A threonine on an exposed strand of the C2 domain of Drosophila yakuba protein kibra lies at the centre of this binding site, flanked by nonpolar and charged side chains. A 71-residue minibinder meets it with two helices and the loop between them. Every structure and outcome described here is a computational prediction, judged at the interface rather than measured.

Target sequence: ELAQVQIGLKYLKQEGVLVVSLERANNLLALWTASADNSQVYLRAALLPNSLTSIRTKALGDFQKPVFNDTFAVPITLDKLLTKSLQVTVVTMTGQKEEIIGTVQISMAEFNPEDSTLKWY

Starting binder, the initial parent sequence: MTILDFLKEMVARGQRVNSFSFAVLAFLFKRFIKRNPDKAKQELFKELLKRIAKQSDEYKKEFKKAVKEVQ

In silico complex, binder last:
């Protein structure tokens, strides 16, 4: 099975806020060959270039069908948003050790602020 | 979509927010109160934020200050 992450995007025009929902994932072990015992996974999101903060979900012990349902509100003008890419990174945690096992980049250049999307990547 | 419609959807879908994102929502609430005299809509916004905070319980320590600002 393919490793996938479900990401929602909305723009609140009156507020000038991008909403990013990191909902759930499937089959993340396909990205990682190490033992999953006593390990957790989370998603990290950032708008690039020049993101001052990255935003992460809660870490979960389920690598097969984790449900995060984490939503992030990012104040940003539409003009600036269209110059950015959203990078979502899959990160594992074993004890204090972290590894990046996958990444998704979504260009915002053709983002339509009138559309709400929820897609698997 | 309106901010109230968005918040209703977040509650319905069981969405969680971290402390930074909740602080953004709290700022939007303060601005909403200044711009919208409709007390019923103001109370709805407030109630929706309280439900979102409860849905985000595992972040409770991190944004306790921002939750107090909604009260």
């Amino acid at each position: 099975e393919l490793a996938q992450v479900q990401i929602g995007l909305k723009y609140l025009k009156q507020e000038g806020v991008l909403v990013v929902s990191l909902e759930r994932a499937n089959n993340l072990l396909a990205l990682w060959t190490a033992s999953a015992d006593n390990s957790q996974v989370y998603l990290r999101a950032a708008l690039l270039p020049n993101s001052l903060t990255s935003i992460r979900t809660k870490a979960l012990g389920d690598f097969q069908k984790p449900v995060f349902n984490d939503t992030f509100a990012v104040p940003i003008t539409l003009d600036k948003l269209l110059t950015k890419s959203l990078q979502v990174t899959v990160v594992t945690m074993t004890g204090q050790k972290e590894e990046i096992i996958g990444t998704v980049q979504i260009s915002m250049a053709e983002f339509n602020p009138e559309d709400s999307t929820l897609k698997w990547y | 979509m309106t901010i109230l419609d968005f918040l209703k959807e977040m509650v319905a879908r069981g969405q969680r927010v971290n402390s930074f994102s909740f602080a953004v929502l709290a700022f939007l609430f303060k601005r909403f109160i200044k711009r919208n005299p409709d007390k019923a809509k103001q109370e709805l916004f407030k109630e929706l934020l309280k439900r979102i905070a409860k849905q985000s319980d595992e972040y409770k320590k991190e944004f306790k200050k921002a939750v107090k600002e909604v009260q």

What happens when I3Y puts a tyrosine in the binder's first helix, where isoleucine rests against the target's E15?

The mutant is predicted to bind far more weakly, so I3 stays. No reliable pose emerges, but the larger ring may fit poorly beside this target loop.

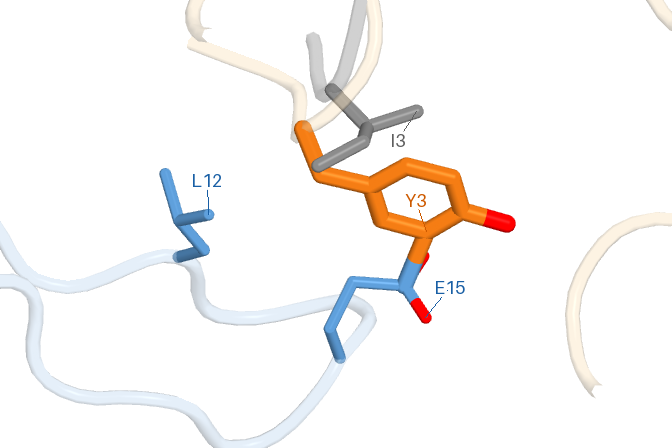
I3Y near the target's L12 and E15, with the old side chain gray, the new one orange and target residues blue. Here and below, any dashes link polar atoms that lie close in one sampled model; the description keeps to bonds found in a majority of the models.

V24, in the binder's second helix, sits against the target's A73 and P75. How does V24W fare?

It underperforms the parent sequence by a wide margin in silico and cannot be placed with confidence. Tryptophan is probably too bulky for a spot that valine fills.

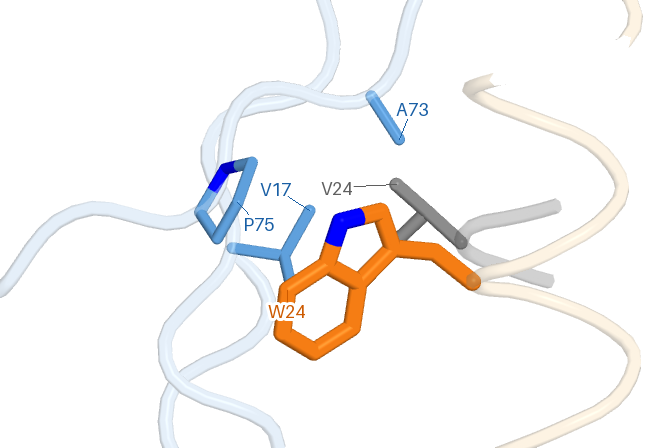
V24W beside the target's V17, A73 and P75.

One turn earlier, the binder's F20 also leans on the target's P75. What does F20Q do?

This mutant is predicted to bind more tightly and becomes the parent sequence. Q20 only grazes the target's T53, so its contacts do not explain the gain. A polar side chain may simply suit the rim of the interface better.

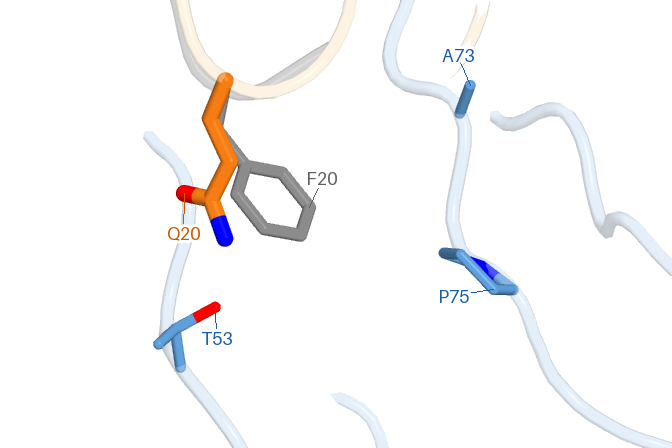
F20Q with the target's T53, A73 and P75.

What if V24N places an amide where the binder's valine touches the target's A73 and P75?

Predicted binding is much weaker, and the pose is uncertain. Asparagine is close to valine in size, which suggests that this patch needs nonpolar character as well as a compact shape.

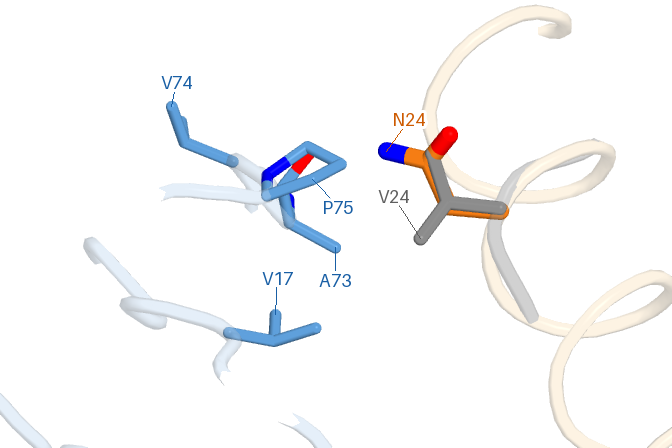
V24N overlaid on the parent's pose, near the target's V17, A73 and P75.

Further along the second helix, the binder's R31 donates a hydrogen bond to the backbone of the target's E15. What follows from R31F?

The mutant performs about the same in silico, and the parent sequence keeps R31. Phenylalanine makes no consistent contact with the target, so the hydrogen bond probably contributes little.

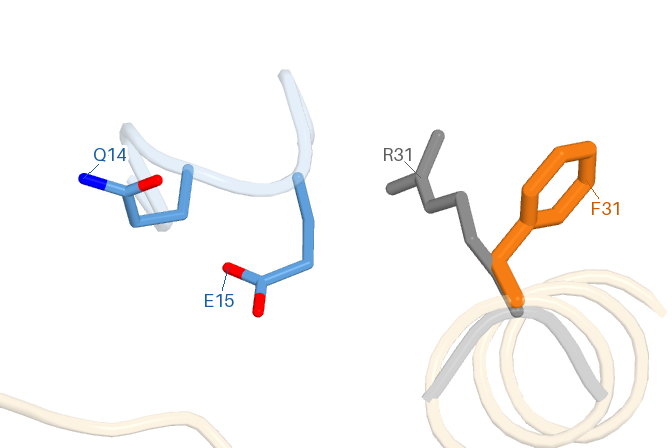
R31F near the target's Q14 and E15.

R13, in the binder's first helix, forms a salt bridge with the target's E23 while lying near the target's positive R24. What is the effect of R13Y?

The mutant is expected to bind far more weakly, and it has no dependable pose. The attraction to E23 seems to be worth more than any relief from the neighbouring like charge.

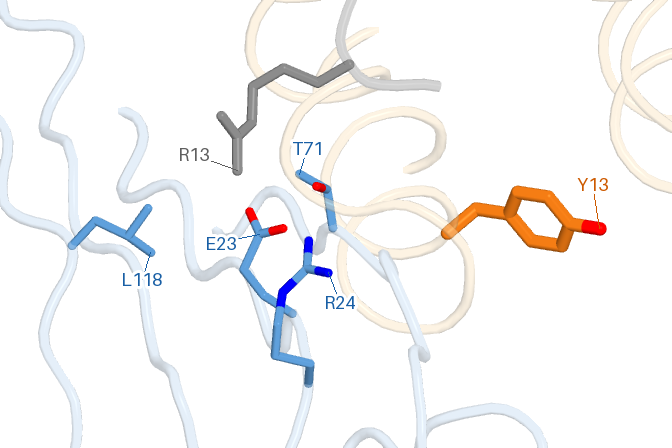
R13Y overlaid on the parent's pose, with the target's E23, R24 and T71.

In the binder's connecting loop, N18 lies against the target's F72. How does N18S compare?

It underperforms in silico. Serine still touches F72, so the contacts offer no clear cause, though the shorter side chain may cover less of the ring.

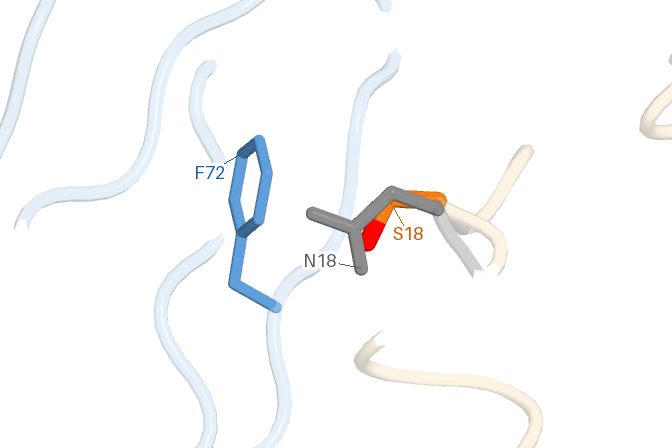
N18S next to the target's F72.

The binder's S21, in the second helix, touches the target's F72 and A73 and hydrogen-bonds to the A73 backbone. What about S21I?

Modelled binding is far weaker, with no trustworthy placement on the target. Isoleucine lacks the hydroxyl needed for that bond, and its branches probably crowd the strand.

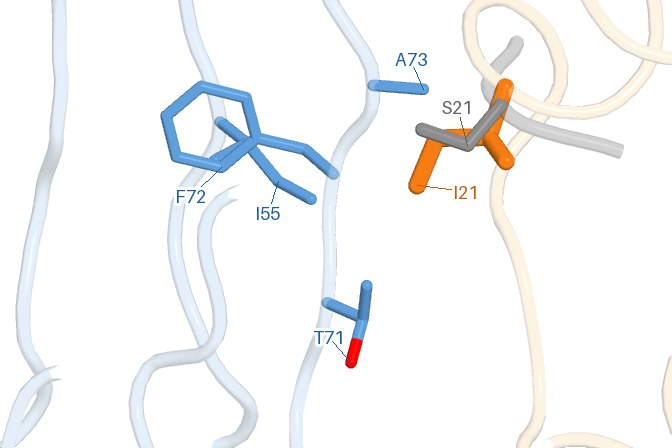
S21I with the target's T71, F72 and A73.

The binder's loop residue Q15 hydrogen-bonds to the target's E23 and T71 and touches its N69. What comes of Q15F?

The mutant greatly underperforms in silico, and its position on the target is unresolved. A phenyl ring can supply neither hydrogen bond, which is a likely cause.

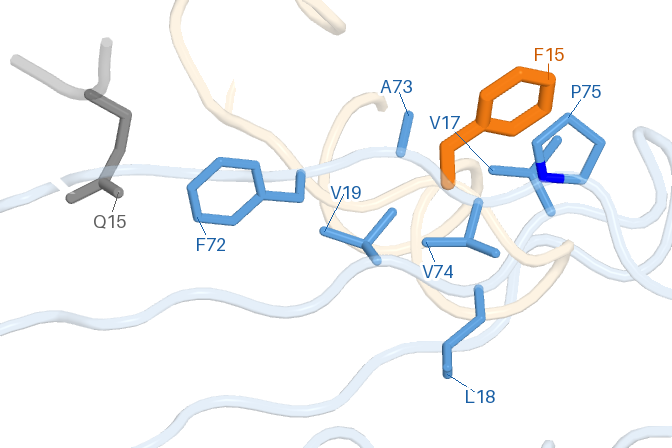
Q15F overlaid on the parent's pose, with the target's V19, F72 and A73.

And Q15L, which offers the same target residues, E23, N69 and T71, a side chain nearer glutamine's size?

It too is predicted to bind far more weakly. Leucine touches N69 and T71, but the hydrogen bonds are gone. Together, the two mutants suggest that nonpolar contact cannot replace the amide.

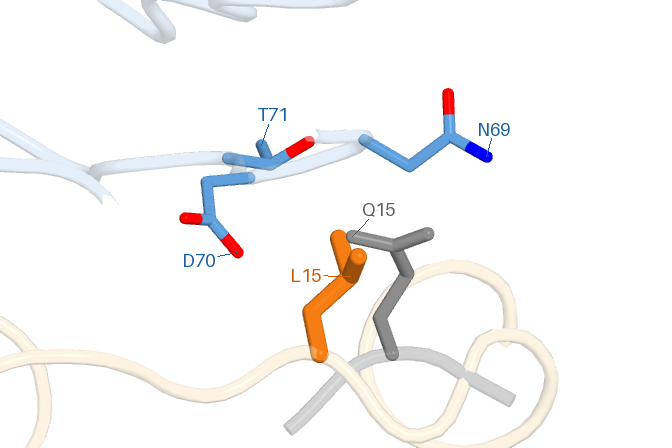
Q15L near the target's N69, D70 and T71, with the parent binder overlaid on the mutant's pose.

The binder's I3 rests on the target's acidic E15. What happens when I3K brings a positive charge there?

The mutant underperforms heavily in silico. Lysine keeps the E15 contact, adds a salt bridge to it and hydrogen-bonds to the target's Q14. The binder's F6 and R13 also gain contacts, but its M1 and F6 both lose the target's L12. Exposed polar bonds may be a poor trade for that nonpolar packing, and like tyrosine, lysine may be too long here.

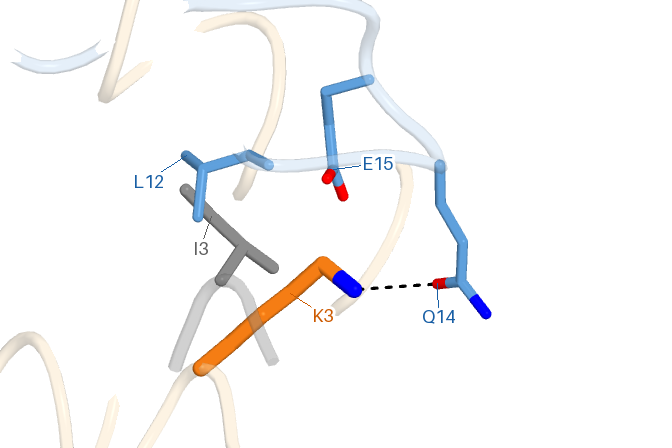
I3K with the target's L12, Q14 and E15.

F6, in the binder's first helix, covers the target's L12 and V19. How does F6L turn out?

It is predicted to bind more tightly, and the mutation joins F20Q in the parent sequence. Leucine touches the same residues, so the gain may reflect an easier fit against this aliphatic patch.

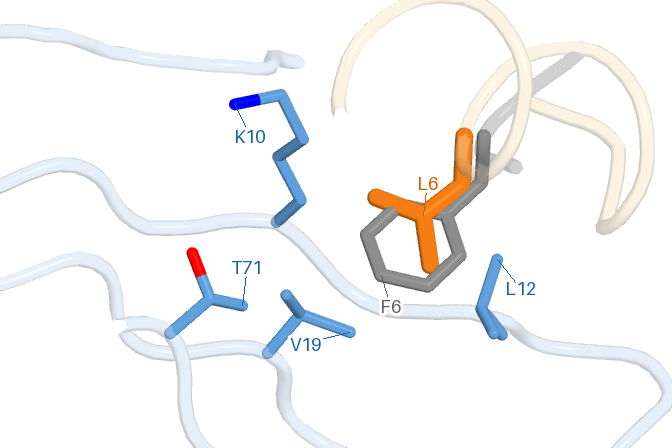
F6L beside the target's K10, L12 and V19.

A turn along that helix, the binder's M10 meets the target's T71. What does M10I change?

The mutant outperforms the parent sequence in silico and replaces it. Isoleucine still meets T71. Elsewhere, the binder's R16 settles against the target's D70 but loses a hydrogen bond to the target's F68 backbone, and the binder's V17 and E58 lose their contacts. These mixed shifts give no clear explanation, though a stiffer side chain may cost less to hold in place.

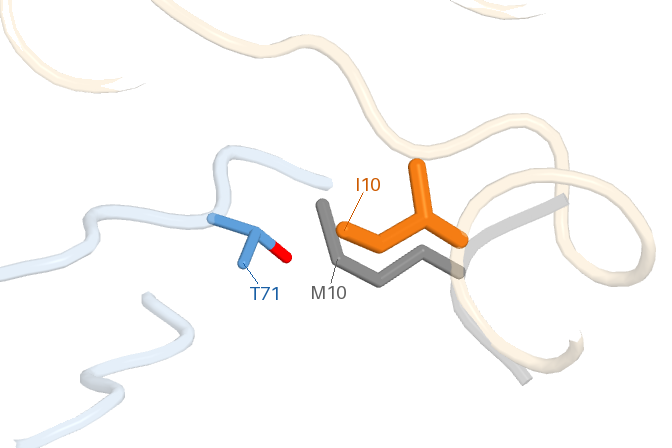
M10I against the target's T71.

What if V24M gives the binder a longer nonpolar side chain where valine meets the target's A73 and P75?

The mutant is predicted to bind more weakly. Methionine keeps both contacts, but the binder's S21 no longer nestles against A73. The extra length may nudge the helix away, consistent with a preference for something small and nonpolar.

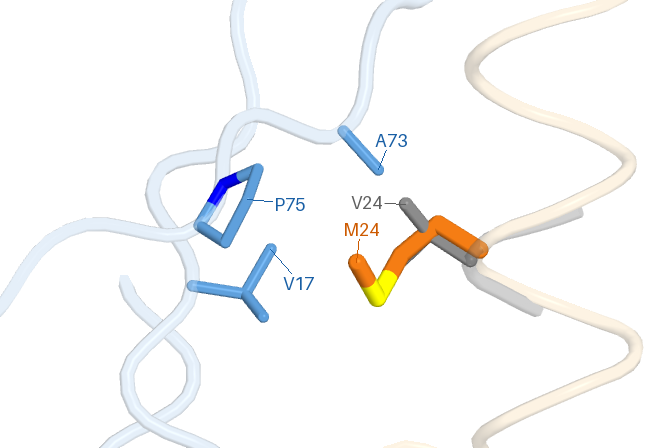
V24M beside the target's V17, A73 and P75.

At the binder's N-terminus, M1 lies across the target's K10 and L12. What results from M1E?

It underperforms in silico. Glutamate keeps those contacts, forms a salt bridge with K10 and hydrogen-bonds to the target's S116. Among other shifts, the binder's I10 loses the target's T71. That loss, or the cost of putting a charge beside L12, may outweigh the new bonds.

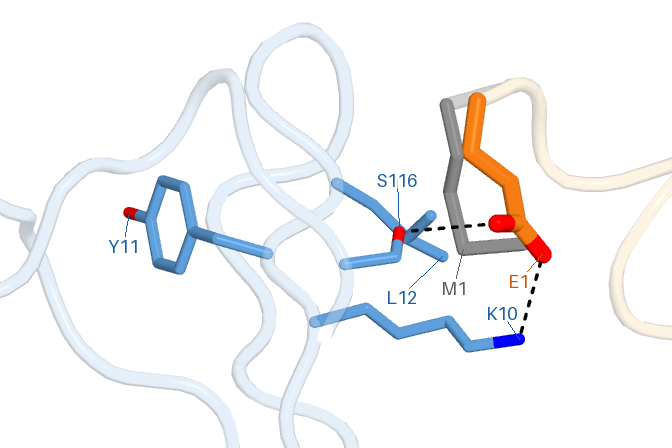
M1E with the target's K10, L12 and S116.

The binder's loop residue R16 pairs its backbone with the target's N69 and T71, while its side chain forms a salt bridge with the target's D70 and brushes the target's positive K58. How does R16V do?

It is predicted to bind more weakly, so R16 stays. Valine preserves the backbone pairing and touches D70, but the salt bridge and K58 contact disappear, and the binder's I10 parts from T71. These losses probably exceed what the binder's R13 and Q15 gain along the same strand.

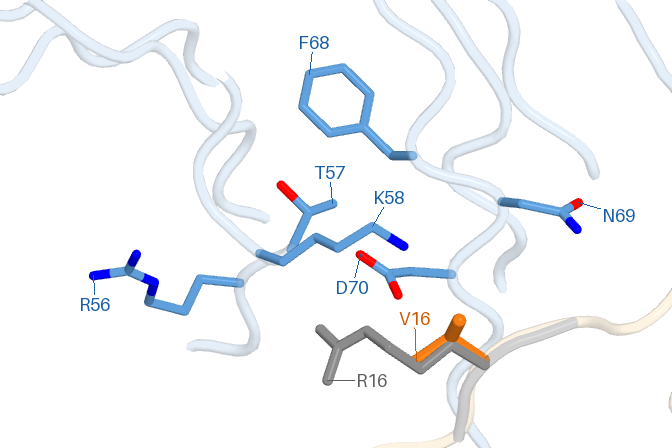
R16V with the target's K58, N69 and D70.

The best design overall carries F6L, M10I and F20Q, and it is predicted to bind far more tightly than the starting binder.

Its sequence: MTILDLLKEIVARGQRVNSQSFAVLAFLFKRFIKRNPDKAKQELFKELLKRIAKQSDEYKKEFKKAVKEVQ

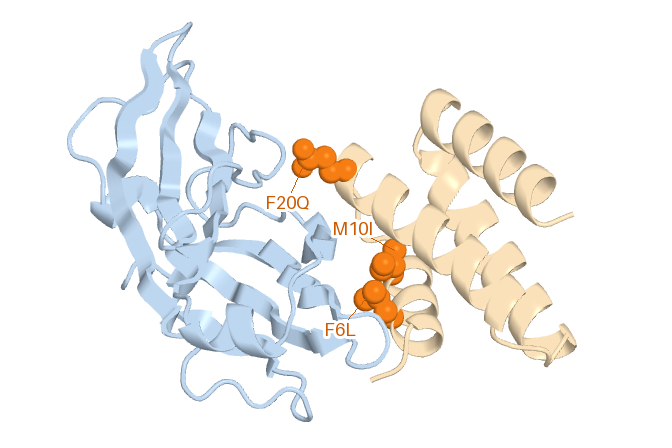
The final complex, with the target pale blue, the binder pale orange and the F6L, M10I and F20Q side chains as orange spheres.

So what does this target want from a binder?

The predictions favor a polar centre that follows the target's exposed strand. The binder's Q15 hydrogen-bonds to the target's E23 and T71, the binder's R13 and R16 pair with the target's E23 and D70, and the binder's small S21 reaches the target's A73 backbone. Asparagine is preferred to serine at binder position 18.

Around that centre, they favor nonpolar side chains of modest size: the binder's M1 and L6 over the target's L12, and its I3, I10 and V24 against the target's E15, T71 and A73 respectively. Binder position 20 does better with glutamine than phenylalanine, while position 31 appears tolerant. The changes to avoid are extra bulk or polarity at binder positions 3 and 24, nonpolar replacements for the central polar residues, and new salt bridges that come at the expense of existing packing.